A binder for this site on a Campylobacter periplasmic protein had to satisfy two kinds of chemistry at once. The site's helices mixed aromatic and aliphatic side chains, which favor burial, with glutamines, lysines and glutamates, which need polar partners wherever a binder displaces their water.

The target sequence: MRKILIFCALGALALGAQNACEEYVKQSKIYLNELYETKSKQLKDDPQAFRLFELKFSELQKAQEGQAALIIQSGDEKFCERESAKIKSMLDEMRAEKAQK

The starting nanobody (VHH): EVQLVESGGGVVQPGGSLRLSCAASGFTLSNYNLYWYRQAAGIERELIASILDDGSIFYVDSVKGRFTISRDNSENTMYLQMNSLRAEDTGLYYCAKAPGGLWVLTPSLLELLIVWGQGTLVTVSS

Here is the predicted structure of the unmutated complex.
Amino acid sequence: MRKILIFCALGALALGAQNACEEYVKQSKIYLNELYETKSKQLKDDPQAFRLFELKFSELQKAQEGQAALIIQSGDEKFCERESAKIKSMLDEMRAEKAQK
Amino acid sequence: EVQLVESGGGVVQPGGSLRLSCAASGFTLSNYNLYWYRQAAGIERELIASILDDGSIFYVDSVKGRFTISRDNSENTMYLQMNSLRAEDTGLYYCAKAPGGLWVLTPSLLELLIVWGQGTLVTVSS
């Protein structure tokens, strides 16, 4: 019984809880956090520019949050797989550039 | 290092043609939304053409039918074919990128995310 429930729960996770669109949303949030850290470092010595950045970044986060629910509800797994791969590649590129500095 | 490098600008007569190139290094071009802007003397940069990461293409009315944006993912390069050039097309031409995907990009959010090239000069004069 317990092993069968774990197997069924894993199957349910594969079908519902771990779909490609949840992965895309997760990766897009990681990308935004990395962008925030990069810009915070660049603007460290310019408080006026940093405050403007934070205001615009808050708008970007709200926009991402609003789209996340719609993307997850869509269930368009192939689209979400492609978009997740793109975000991962862009994140890798950003991290590689930071490591050179 | 992330770079966008424009080339192909020059001096042409009205009615002539030019092909601009935007070579990308340090990133995969097809994952991004790509733009051509131009800046005439005394005017702010204006968007003239875009190709999104999904392949969707946009032109402003003043260049529609005369300019063609394209990209070659194997060369990691974007192009702008400019035909039937007019004196009003004179200016500094910039390529630019922003992250692709389903982001809602208002003009102010695009300004936050956009990365510019150095520009290439196009002069249309007789």

Every structure and every verdict on binding was computed, and none was measured. Numbering runs sequentially along each chain, without an antibody scheme, and all mutations were in the nanobody.

In the starting model, the nanobody's CDR1 lay against target K86, S89, M90 and E93, and D53 in CDR2 formed a salt bridge with target K86. CDR3 reached from target Y24 and Y31 to a largely nonpolar patch around F53, F57 and L60. Each variant was made from, and compared with, the best design so far, called the baseline.

G26H/T28N/G100L was predicted to be damaging. Nanobody T28 had hydrogen bonded to target E93 through both backbone and side chain, while G26 and G100 had only grazed target E93 and M90, respectively. The variant could not be placed reliably on the target. Lost threonine bonding or crowding at either glycine was plausible, but the effects could not be separated.

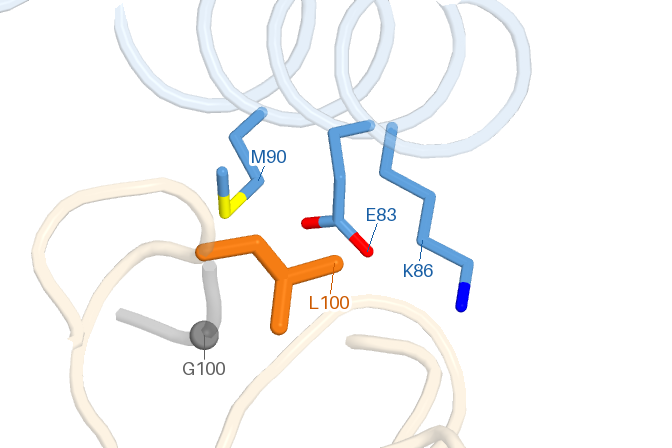
G100L with target E83, K86 and M90; close-ups show the old side chain in gray, the new one in orange and target residues in blue. Here and below, any dashes link polar atoms that lie close in one sampled model; the description keeps to bonds found in a majority of the models.

L112I, in CDR3, was predicted to be highly advantageous and became the baseline. Leucine had rested against target F53, K56 and F57; isoleucine kept those neighbors and added L60. The pose shifted, bringing nanobody G101 and W103 onto target Y24 and packing D53 against target K86, while L102 let go of target Q67, I71 and F79. Since the two side chains are isomers, the gain probably reflected shape, with branching nearer the backbone seating the loop better.

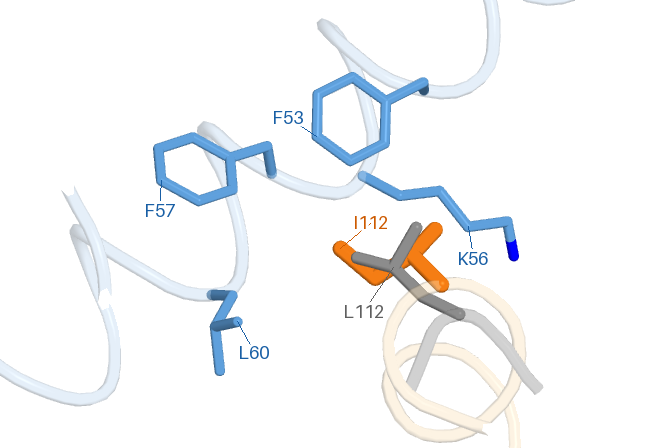
L112I with target F53, K56, F57 and L60.

The prediction for W103P was that it would be damaging. The tryptophan had spread across target Y24, V25, S28, Q64, Q67, A68 and I71 and hydrogen bonded to the Q64 backbone. Proline reached only target A63, Q64 and Q67, and nanobody D53 lost its packing against target K86. In this loop context, the smaller ring apparently left too much surface uncovered.

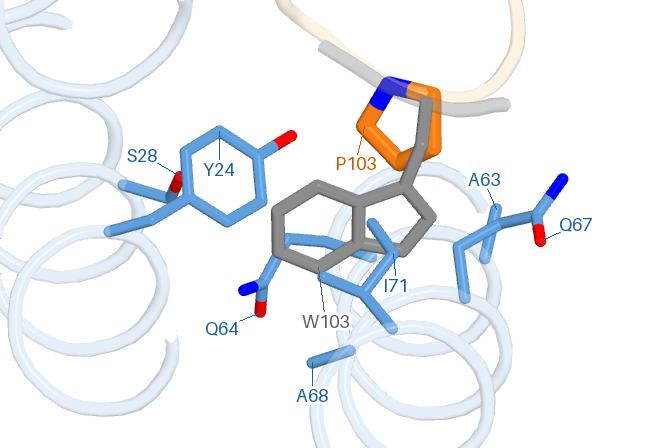
W103P with target Y24, S28, A63, Q64, Q67, A68 and I71.

N33L/D53Q was predicted to be severely damaging and gave no dependable model of the complex. Nanobody N33 had lacked a steady target contact, whereas D53 had paired with target K86, despite the nearby negative charge of E83. Glutamine cannot form that salt bridge, a likely cost, although leucine at 33 might also have disturbed the loops.

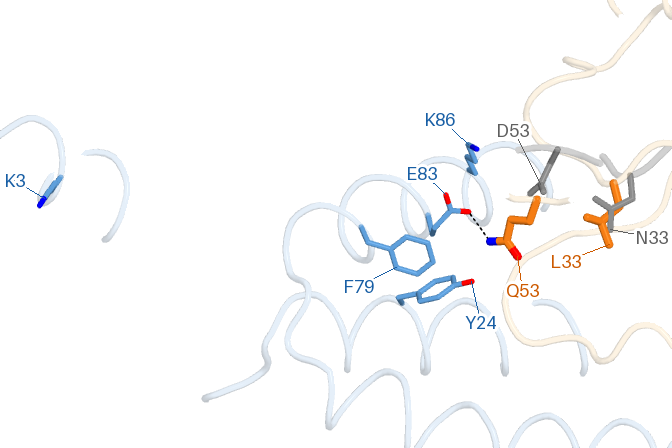
N33L/D53Q with target K3, Y24, F79, E83 and K86.

On its own, S108N was predicted to be very damaging. The serine's backbone had hydrogen bonded to target K56; asparagine merely brushed target K39, with the nanobody in a different pose. Because the lost bond belonged to the backbone, the larger side chain may have acted by changing how this stretch of CDR3 could sit.

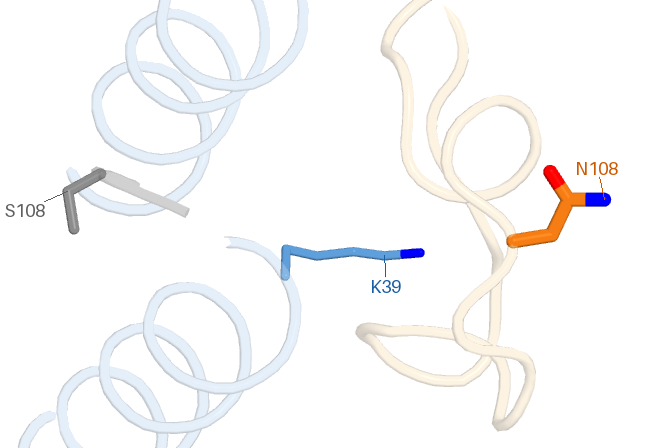
S108N beside target K39, with the old binder laid onto the new pose.

Heavy damage was also predicted for G100D. The glycine had made light contact with target K86, I87 and M90, and the variant had no trustworthy placement. Aspartate might seem a good partner for the lysine, but it probably brought bulk and charge into a tight, partly nonpolar space, or restricted a backbone that needed glycine's freedom.

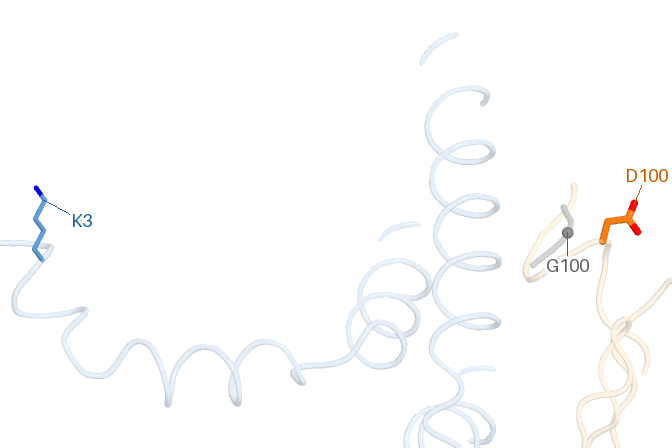
G100D with target K3.

G101F/V104F/S108G was predicted to be damaging. Nanobody F101 kept the backbone hydrogen bond to target Y24, added one to Q67, and nestled among Y24, S28, Y31, I87 and M90. However, nanobody F104 lost valine's contacts with target A63, Q64 and Q67, and G108 lost the backbone bond to target K56. The new aromatic packing seemingly failed to repay the losses elsewhere.

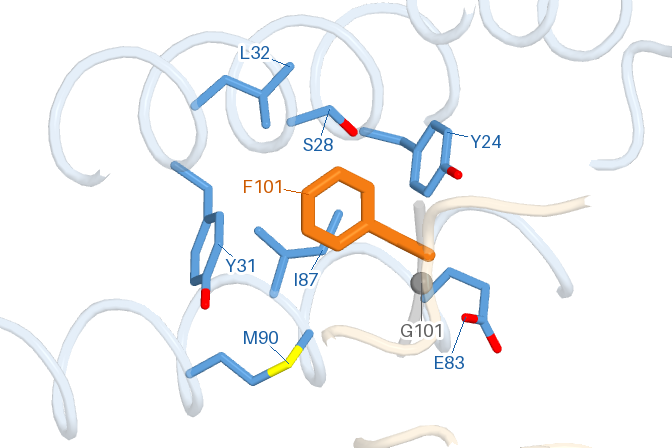
G101F with target Y24, S28, Y31, L32, E83, I87 and M90.

In CDR1, F27S was predicted to be damaging as well. Both phenylalanine and serine only skimmed target E93, so the contacts did not explain the result. The ring may have supported the loop from within the nanobody.

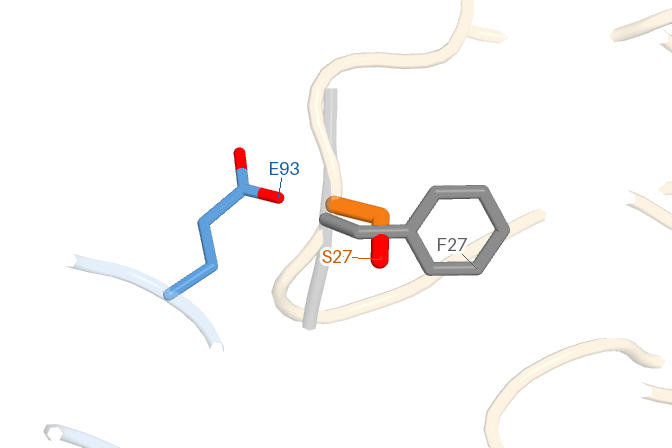
F27S beside target E93.

N31Y was predicted to be strongly damaging. The asparagine had fitted against target K86 and M90 while hydrogen bonding to S89, and no reliable pose emerged with tyrosine. The longer, rigid side chain was probably unable to reproduce that short polar link so close to the helix.

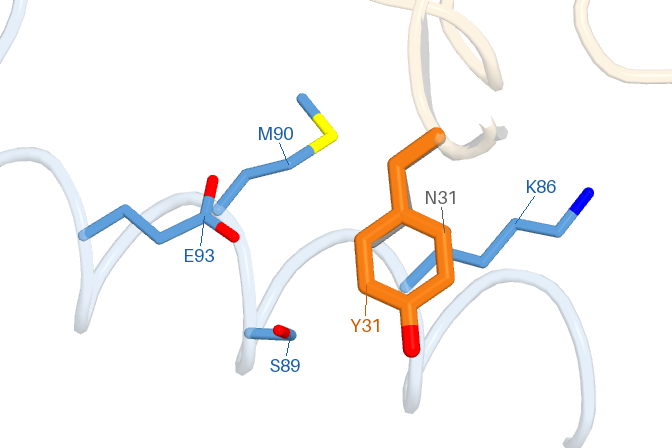
N31Y with target K86, S89, M90 and E93.

Together, W103P/E111D were predicted to be severely damaging. Nanobody P103 again touched only target A63, Q64 and Q67, while D111 preserved the salt bridge to target K56. The pair fared worse than W103P alone, suggesting a cost for the shorter acid, although its contacts did not reveal one.

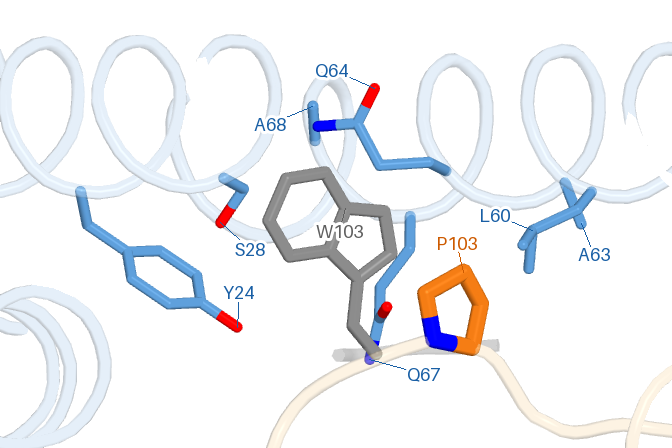
W103P with target Y24, S28, L60, A63, Q64, Q67 and A68.

For S56D/P99G/L113F, the predicted effect was highly damaging, and the binding geometry was left uncertain. Nanobody P99 had lain against target Y31 and M90, and L113 against target L60; S56 had no persistent partner. Glycine could have loosened CDR3 and phenylalanine could have crowded its site, but no single mutation could be blamed.

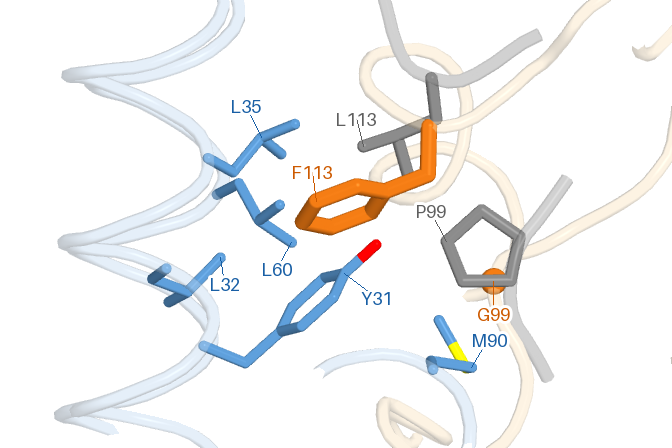
P99G/L113F with target Y31, L32, L35, L60 and M90.

F27W/D54E/G101L was predicted to be tolerated, ranking about level with the baseline, and was not carried forward. Nanobody W27 leaned on target E93, and position 54 stayed out of steady contact. L101 exchanged glycine's backbone bond to target Y24 for packing against target Y31, I87 and M90. In the shifted pose, nanobody Q3 replaced V2 as the partner of target E97. Gains and losses appeared to cancel.

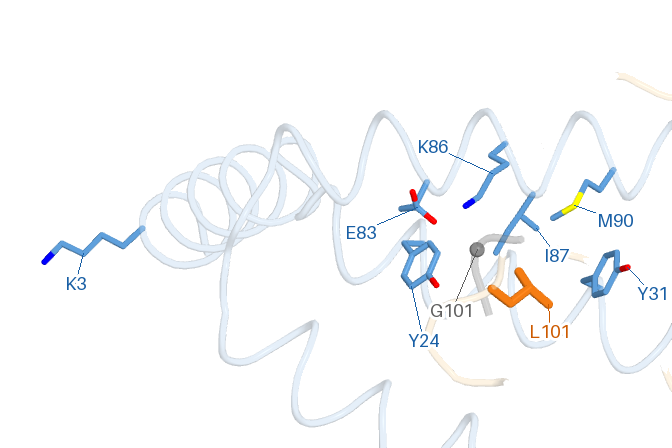
G101L with target residues including Y24, Y31, K86, I87 and M90.

N31S/S108W/I112M was predicted to be very damaging and yielded no credible pose. It altered the nanobody residues that had hydrogen bonded to target S89 and K56, along with the isoleucine on the target's F53/F57 patch. Bulk at 108 was a reasonable suspect given S108N, but either of the other mutations could have contributed.

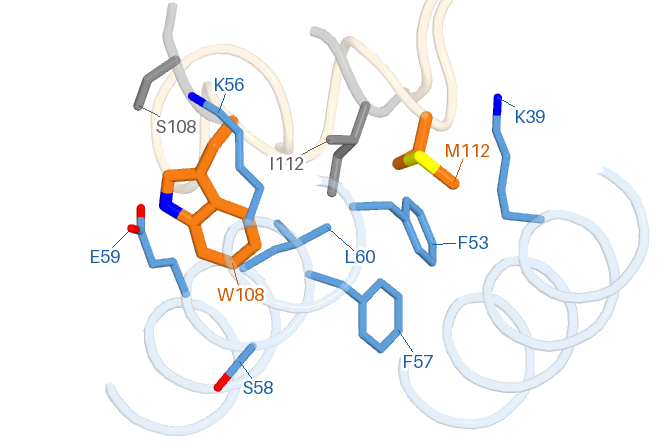
S108W/I112M with target residues including K39, F53, K56, F57 and L60, with the variant laid onto the earlier design's pose.

Y32L/P99Y/L113W, too, was predicted to be severely damaging. Nanobody Y32 had covered target M90 and hydrogen bonded to E93, a bond that leucine's side chain cannot make. The other mutations put large aromatics where compact residues had met target Y31, M90 and L60. Overfilling was plausible, though there was no dependable structure to confirm it.

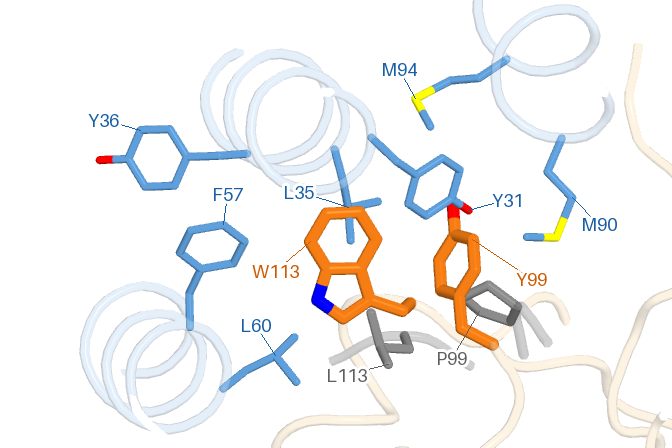
P99Y/L113W with target residues including Y31, L35, F57, L60 and M90, with the variant laid onto the earlier design's pose.

W103P/L105V/T106P was predicted to be advantageous and joined L112I in the baseline. Nanobody P103 now lay against target Y24, S28, Q64, Q67 and I71, with a backbone hydrogen bond to Q64. V105 packed against target L60, which leucine had only grazed, and P106 met target A63, where threonine had made no steady contact. Nanobody L102 also gained target S28. Since W103P alone had been unfavorable, the neighboring mutations probably reshaped the loop so that proline could fit, though their separate shares were unknown.

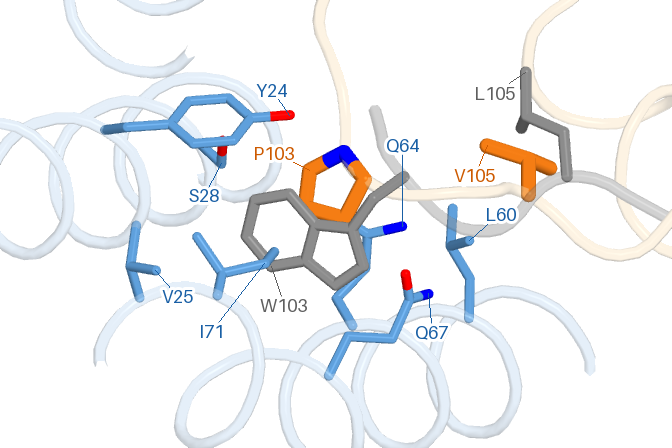
W103P/L105V with target Y24, V25, S28, L60, Q64, Q67 and I71.

Against this new baseline, I112R was predicted to be highly damaging, and the complex could not be modelled with confidence. Isoleucine had sat among target F53, K56, F57 and L60. Arginine would bring a positive charge into that mostly nonpolar patch, beside a lysine, which likely explained the result.

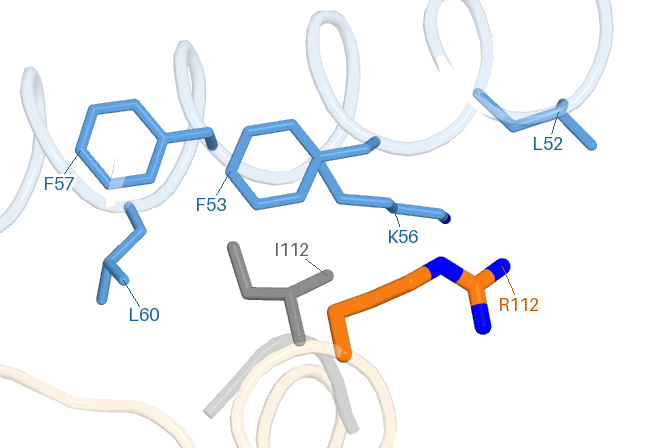
I112R with target L52, F53, K56, F57 and L60.

The pair P103N/I112Y was predicted to be strongly damaging. Nanobody N103 made only glancing contacts where proline had packed, and lost the backbone bond to target Q64. Y112 kept target F53 and K56 but traded F57 and L60 for K39 and L52, and nanobody L113 also lost target L60. Both parts of CDR3 seemed less well seated, and neither mutation was tested alone.

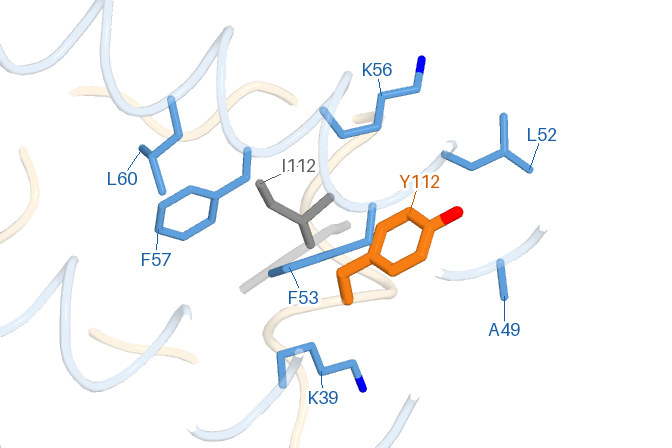
I112Y with target K39, A49, L52, F53, K56, F57 and L60.

F27Y/V104H was predicted to be advantageous and was carried forward. Where phenylalanine had scarcely reached target E93, nanobody Y27 packed against target E93 and E97 and hydrogen bonded to E97. H104 kept the backbone bond to target Q64 and exchanged the one to Q67 for packing, while nanobody L102 gained target L32. Adding a hydroxyl to the ring at 27 was an attractive explanation, but histidine may have shared the credit.

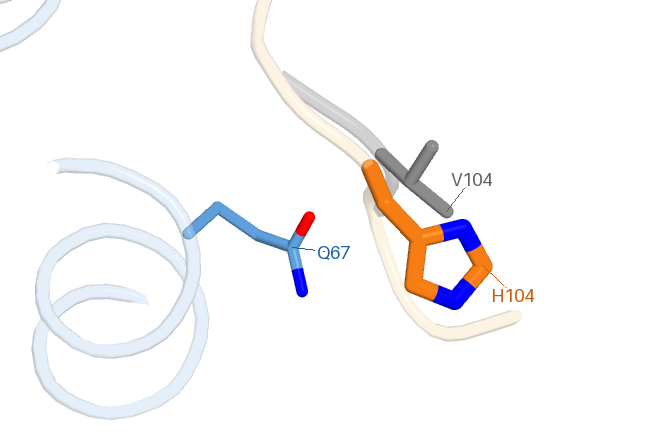
V104H beside target Q67.

The best design overall was therefore F27Y/W103P/V104H/L105V/T106P/L112I. It ranked far above the start in predicted binding, and its interface was modelled with confidence.

Its sequence: EVQLVESGGGVVQPGGSLRLSCAASGYTLSNYNLYWYRQAAGIERELIASILDDGSIFYVDSVKGRFTISRDNSENTMYLQMNSLRAEDTGLYYCAKAPGGLPHVPPSLLEILIVWGQGTLVTVSS

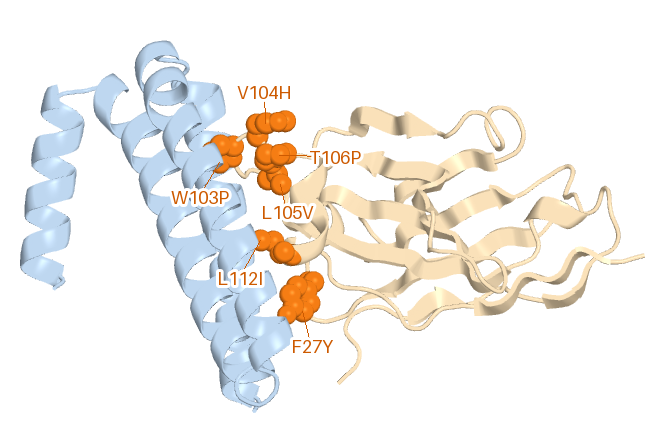
The whole final complex, with the target in pale blue, the nanobody in pale orange and side chains that differ from the start as orange spheres.

The predictions favored a CDR3 that laid compact nonpolar side chains along the target's helices. The clearest preference was for isoleucine at nanobody 112, against target F53, K56, F57 and L60, with nanobody V105, L109 and L113 also gathered around target L60. Beside them, nanobody S108 and E111 gave target K56 a backbone hydrogen bond and a salt bridge. Position 103 did best when it covered target Y24, S28, Q64, Q67 and I71, either as tryptophan or as proline accompanied by V105 and P106. The backbones of nanobody G101 and H104 supplied polar partners for target Y24 and Q64.

Along the target helix running from K86 to E97, the predictions favored hydrogen bonding side chains at nanobody Y27, T28, N31 and Y32, an acid at 53 facing target K86, and P99 and G100 close to target M90. Single mutations argued against arginine at nanobody 112, aspartate at 100, tyrosine at 31, asparagine at 108, serine at 27 and an unaccompanied proline at 103. Large aromatics at 99, 104, 108, 112 and 113 appeared only in unfavorable combinations, so the case for avoiding them was less certain.